# Side-chain changes in a minibinder against a NUDIX hydrolase

The site on this alphaproteobacterial NUDIX hydrolase posed a problem of mixed chemistry. Its helix and loops presented methionines and a valine among several glutamates, an arginine and exposed backbone. A binder had to cover the nonpolar groups while leaving their polar neighbours with water or a partner. All structures and binding outcomes here were computed, and none came from an assay.

Target sequence: MAGEQQWPKLGVSAAVWRDGRVLLVERAKPPRGMWAFPGGHVEPGETLQEAAARELMEETGMTATFNGLLGLYDVIRHDASGLLTVHYVIASYLGVAGPGEPVAMSDAATVAWAEPDRLDGFTLAPNIAAAIAAARKILNGD

Starting binder, 94 residues: SLDSKGVDMSSPDQIRDFGDKMLKEVDDIIKKYKEKGLNTDVPEAFRRVVDKAKNRQIDLAKKGNAAEAKKSNDKLMKFYHKKMAELRQELADN

Co-folded model of the target and the binder:
């Protein structure tokens, strides 16, 4: 088969909330300082929600009770020559944190509980601010 | 130091036995953290990761999916060795 780069790729993430704050992880890989929800690829035989729970556990040691799908988000990038370099479709799941404290693990450099009204201290990955706003509407009954 | 080289990843019983040994080593670390008054959030989170990985590998093996159980275990063992070294260094430094 031609090429090892097969796009689009399927990803998942876990938008996990506790006490009005959402769990973010800082990526260890470039670009440094980029914050996102815990997440990664779906592995063979997993449902999307199972993959989200596994990635949350592997990256932070946290469990969550998931409320359902928050949304589907495209991440599409091209280099300067116009060549497609990244195309993910990410299924983000909304959940409430289980017991215990998160700790950065695996490919995460740092974890934080982010206040949705004070995100200016975070360099957010694409779609994260919009996903936080959508999650707040769901959690507030809007 | 624990080595999973001889564990039959098609055998739920062998996976459980090895996983329980890993958990015992982490529990010993947590005990030492408590004895020294150190915050246990890190080794406790690590314990949850090891426990969940063990249970996932057992489930995969029961379903006849030894290849995926082995992939899971290979990933766990790389992380386990690194994390255990870090936790032991924290104890030595305090």

Each mutant was made from the best design so far, initially this starting binder, whose second and third helices faced the target.

## K75H

Binder Lys75, on helix 3, formed a salt bridge with target Glu58 and lay near the like-charged target Arg54. Predicted binding after K75H was worse than that of the starting design. The mutant could not be placed reliably, but histidine, shorter and mostly neutral, probably could not sustain the bridge.

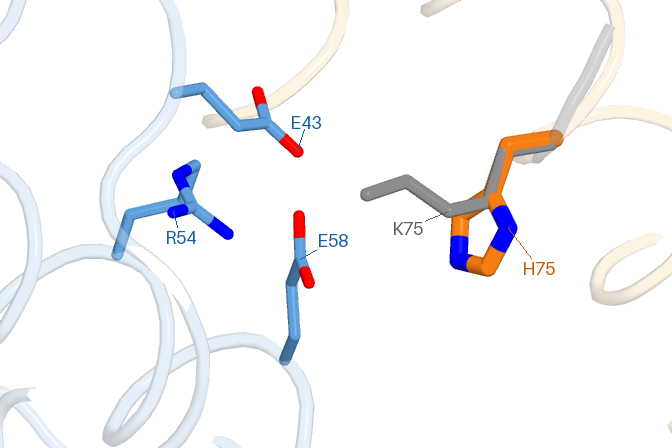
K75H laid onto the earlier pose, with the old side chain gray, the new one orange, and target Glu43, Arg54 and Glu58 blue. Dashes in these pictures mark polar contacts in a single prediction; a bond that most other predictions lack is treated as absent in the text.

## F46N, R48E and R56V

Of these helix 2 residues, only Arg56 had a steady partner, bridging to target Glu43. Modelled with the target, the mutant seemed a far weaker binder. Its position was uncertain. Removing two arginines and adding a glutamate may have suited the acidic site poorly, though no change was isolated.

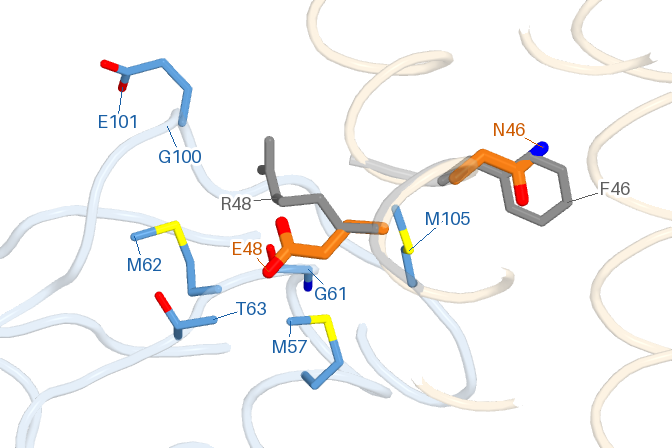
R48E and F46N laid onto the earlier pose, near target Met57, Gly61, Glu101 and Met105.

## R56Y

Binder Arg56 paired with target Glu43 but also sat near the positive charge of target Arg54. The R56Y form was predicted to grip the target less tightly. Tyrosine rested against target Arg54, the salt bridge vanished and the binder shifted. The ion pair was apparently worth more than relief from the like charge.

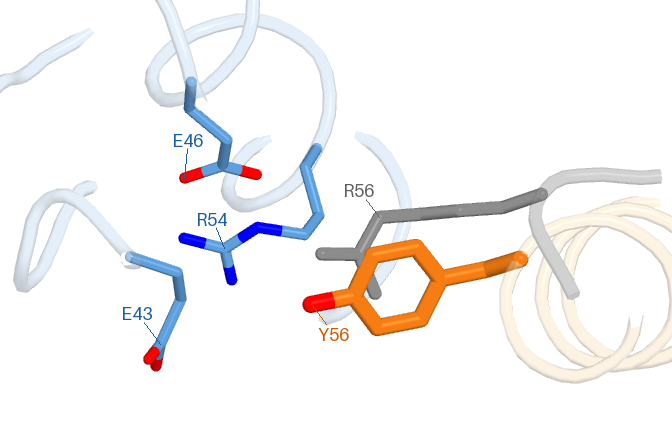
R56Y beside target Glu43, Glu46 and Arg54.

## D41G, R48P and E68K

Binder Asp41 and Arg48, on helix 2, and Glu68, on helix 3, had no consistent target partners. In the predictions, the mutant performed far worse than the best design so far. No dependable arrangement emerged. Proline may have disrupted helix 2, but the other changes could have contributed.

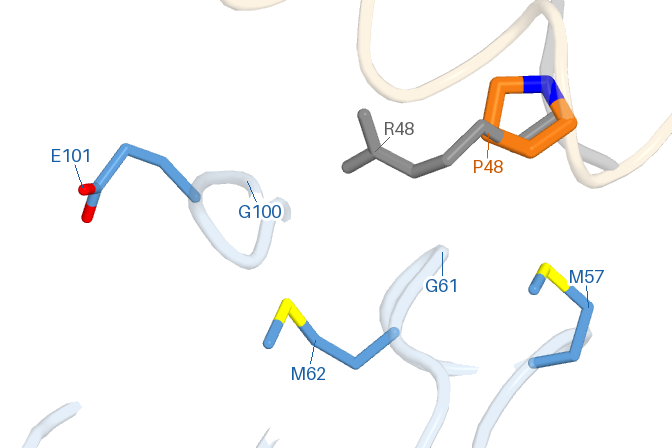
R48P laid onto the earlier pose, near target Met57, Gly61 and Glu101.

## R56K

This change exchanged binder Arg56, the partner of target Glu43, for another positive residue. Computation gave weaker binding for R56K. The new contacts were unresolved, but charge alone seemed insufficient: arginine reaches farther than lysine, and its flat guanidinium group is well shaped to meet a carboxylate.

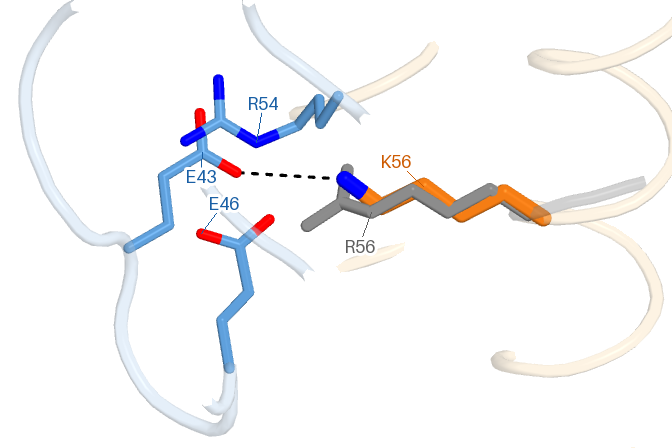
R56K with target Glu43, Glu46 and Arg54.

## D41P, V42I and E68Q

Binder Asp41 and Val42, early in helix 2, made no lasting target contact, nor did Glu68. With these changes in place, the binder was expected to bind more loosely. It had no trustworthy placement, and the contacts did not explain the loss.

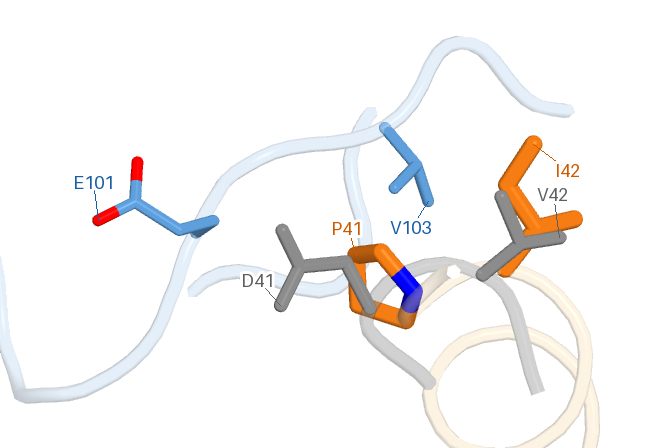
V42I and D41P near target Glu101 and Val103.

## K21A, F79V and A92K

Binder Phe79, on helix 3, lay against target Met105, while Lys21 on helix 1 and Ala92 on helix 3 had no steady partners. Predicted binding was far worse than that of the best design so far. No clear binding mode emerged. Valine may have been too short to reach the methionine, though its effect was not separated from the others.

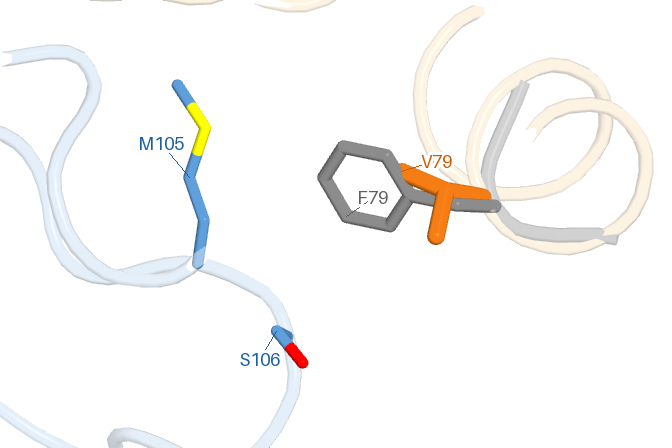
F79V laid onto the earlier pose, beside target Met105 and Ser106.

## D41M

Binder Asp41, which had no regular target contact, was changed alone. The modelled D41M mutant appeared to be a much weaker binder. It could not be positioned confidently, and the contacts offered no reason. Aspartate often stabilizes the beginning of a helix, so the cost may have been structural.

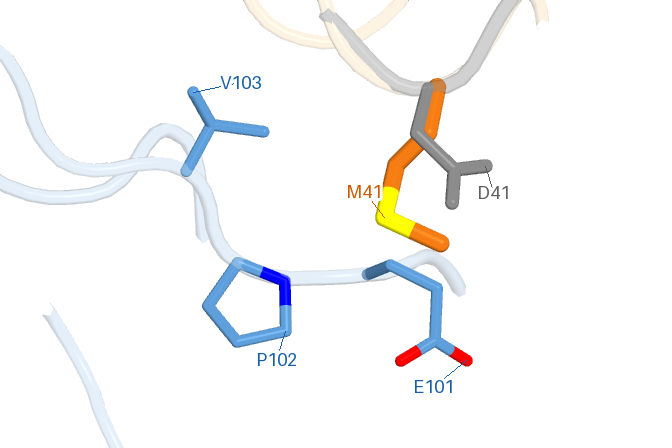
D41M laid onto the earlier pose, near target Glu101, Pro102 and Val103.

## A45F

Binder Ala45, on helix 2, did not consistently touch the target. The A45F form was predicted to hold the target far less tightly. Its placement was unresolved, but a phenyl ring probably needed more room than was available where the helix approached the target.

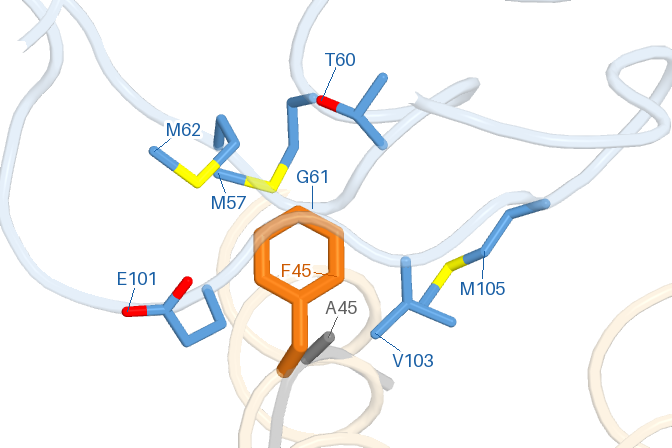
A45F laid onto the earlier pose, among target Met57, Thr60, Gly61, Val103 and Met105.

## K52F, S72V and F79M

Binder Lys52 on helix 2 and Ser72 on helix 3 lacked steady partners, whereas Phe79 rested on target Met105. In the predictions, this mutant performed far better than the starting design, and all three changes were carried forward.

Phe52 packed against target Arg54 and Met57, while Val72 and Met79 made no persistent target contact. The ring plausibly helped by covering methionine and the arginine side chain while removing a positive charge near the latter. The helix 3 changes might also have improved the binder's internal packing, so the gain belonged to the set.

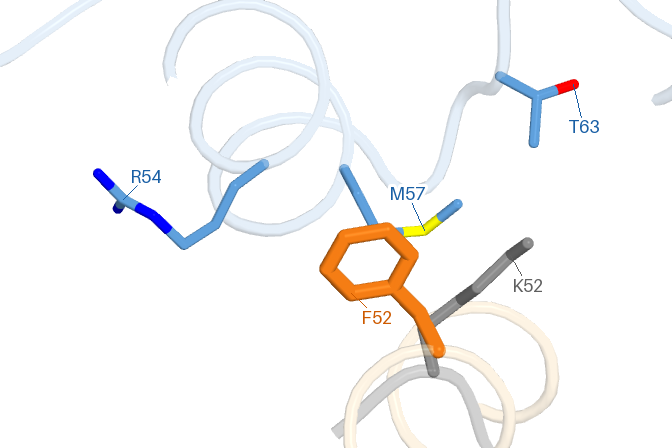
K52F with target Arg54, Met57 and Thr63.

## V42L, R48M and E68V

In the new best design so far, binder Arg48 lay along target Met57 and hydrogen-bonded to the backbone of target Gly61 and Glu101. Binder Val42 touched target Val103, and binder Glu68 sat near the like-charged target Glu43. Once changed, the binder was expected to bind far more loosely.

Leu42 and Met48 kept the packing, Val68 grazed target Pro44, and binder Val49 gained contact with target Glu58. The backbone hydrogen bonds were gone, a likely cause, although the changes came together.

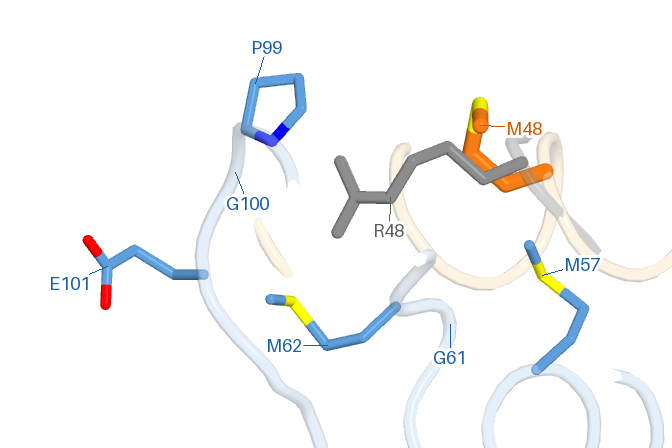
R48M near target Met57, Gly61 and Glu101.

## R48V

Here binder Arg48, which engaged target Met57 and the backbone of Gly61 and Glu101, was replaced alone. The computed result was much weaker binding. No reliable complex emerged. Short, branched valine could offer neither the reach nor the side-chain hydrogen bonds of arginine, which probably explained the loss.

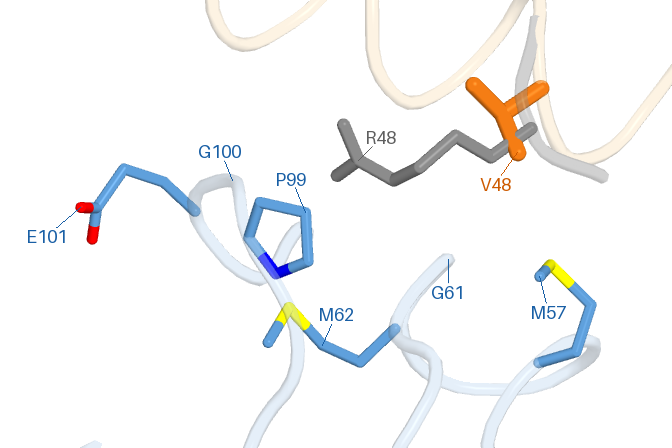
R48V with target Met57, Gly61 and Glu101.

## F52R

Binder Phe52 covered target Arg54 and Met57. Predicted binding after F52R was far worse than that of the best design so far. Arg52 still touched the methionine, but neither it nor binder Arg56 packed against target Arg54. Repulsion between arginines was a likely reason, consistent with the earlier gain in a mutant that removed lysine here.

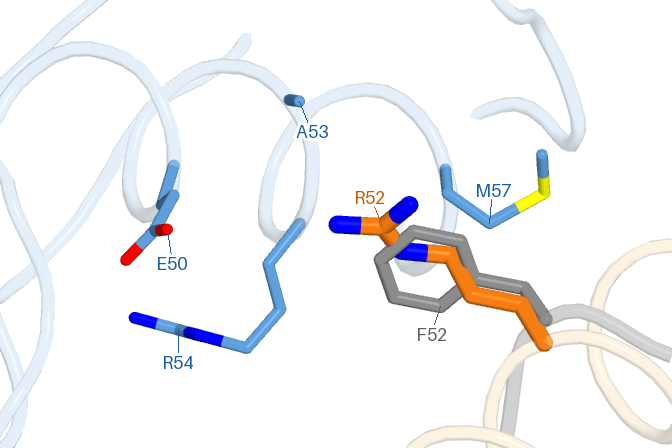
F52R beside target Glu50, Ala53, Arg54 and Met57.

## R48K

This change kept the charge of binder Arg48, which reached across target Met57 to the loop backbone. Modelled in the complex, the mutant seemed a weaker binder. Lys48 retained the methionine contact but lost the hydrogen bonds to target Gly61 and Glu101. The loss was milder than with valine, suggesting that length and charge supplied part of what arginine did.

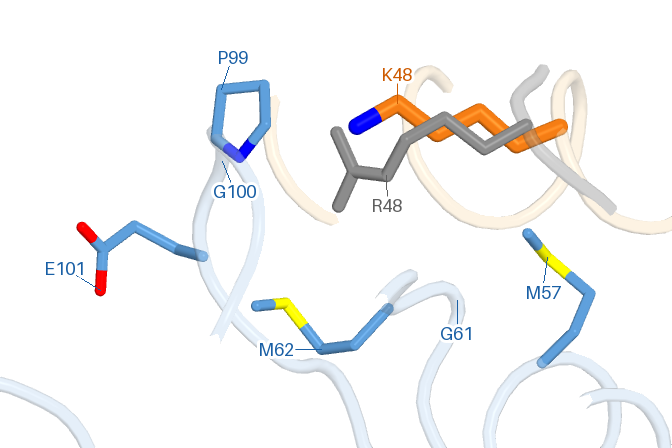
R48K near target Met57, Gly61 and Glu101.

## A45V, F52L and K75Y

Binder Ala45 now touched target Val103, Phe52 lay on target Arg54 and Met57, and Lys75 bridged to target Glu58. This form was predicted to grip far less tightly. Its position could not be established. Crowding at 45, a smaller nonpolar surface at 52 and loss of charge at 75 were all possible causes.

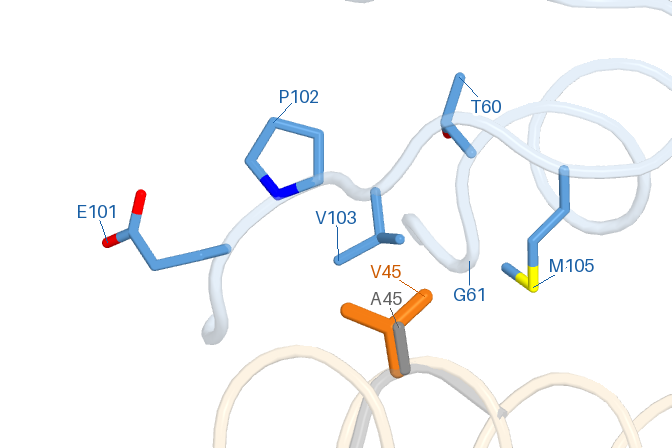
A45V laid onto the earlier pose, near target Thr60, Gly61, Val103 and Met105.

## F46L

Binder Phe46, on helix 2, only brushed target Met105. In the predictions, F46L performed better than the best design so far, and it was carried forward.

Leu46 also barely reached the methionine, so its own contact did not explain the gain. Elsewhere, binder Arg56 gained a salt bridge with target Glu58, and binder Lys83 a hydrogen bond to the backbone of target Ala104. The smaller side chain may have let the helices settle more favorably against the target.

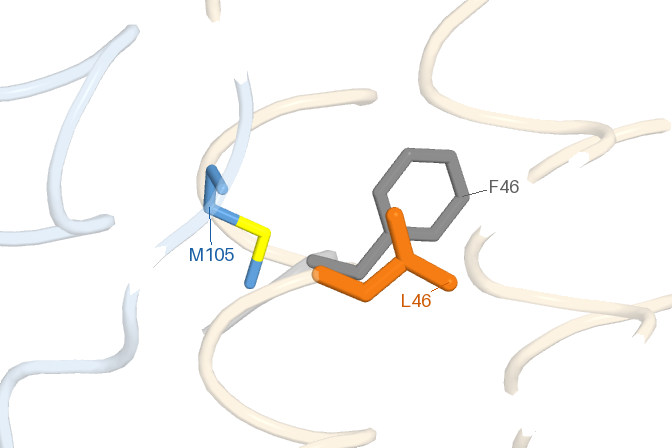
F46L beside target Met105.

## Y33F, N73T and D74E

Binder Tyr33 on helix 1 and Asn73 and Asp74 on helix 3 had no sustained target contact. Computed binding was about the same, and the changes were not kept. The new residues likewise lacked target partners, which probably explained why they were tolerated.

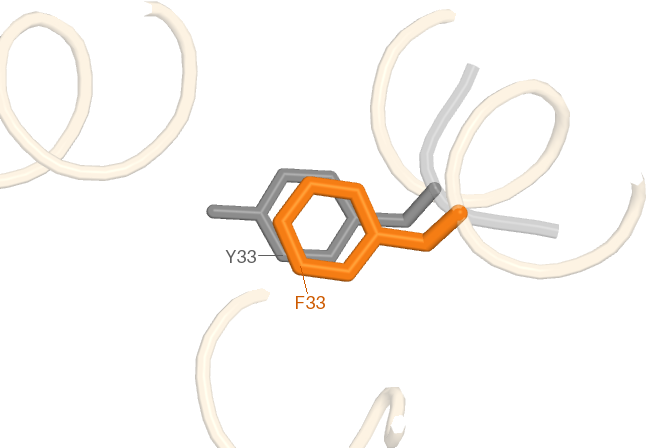
Y33F, with no target residue close enough to be drawn.

## The final design and what the predictions favored

The best design overall carried F46L, K52F, S72V and F79M. It was predicted to bind far better than the start, with a confidently modelled interface.

Final sequence: SLDSKGVDMSSPDQIRDFGDKMLKEVDDIIKKYKEKGLNTDVPEALRRVVDFAKNRQIDLAKKGNAAEAKKVNDKLMKMYHKKMAELRQELADN

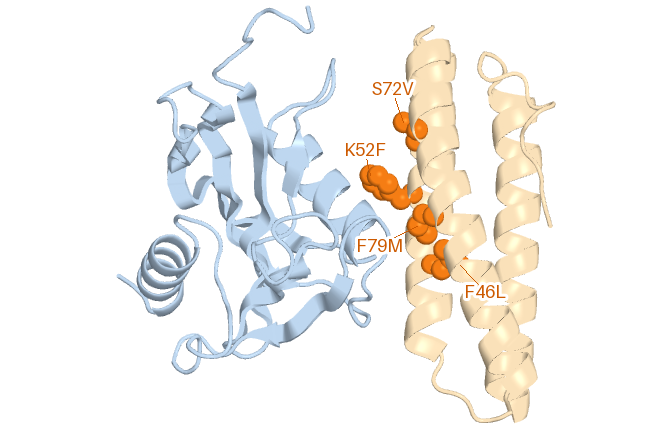
The final complex, with the target pale blue, the binder pale orange and side chains differing from the start as orange spheres.

Binder helix 2 carried most of the interface. Its Asp41 lay against target Glu101, Val42 and Ala45 against target Val103, and Val49 against target Met57 and Met105. Along this helix, the predictions favored a small side chain at 45, leucine over phenylalanine at 46, and an uncharged aromatic ring at 52 to cover target Arg54 and Met57.

Around that packing, they favored long, positive binder side chains with specific partners: Arg48 for the backbone of target Gly61 and Glu101, Arg56 for target Glu46 and Glu58, and Lys75 for target Glu58. Binder Lys83, never varied, met target Ala104 and Met105. On the binder, the predictions argued against methionine at 41, bulk at 45, positive charge at 52, loss of charge at 75, and replacing the arginine at 48 or 56, even with lysine.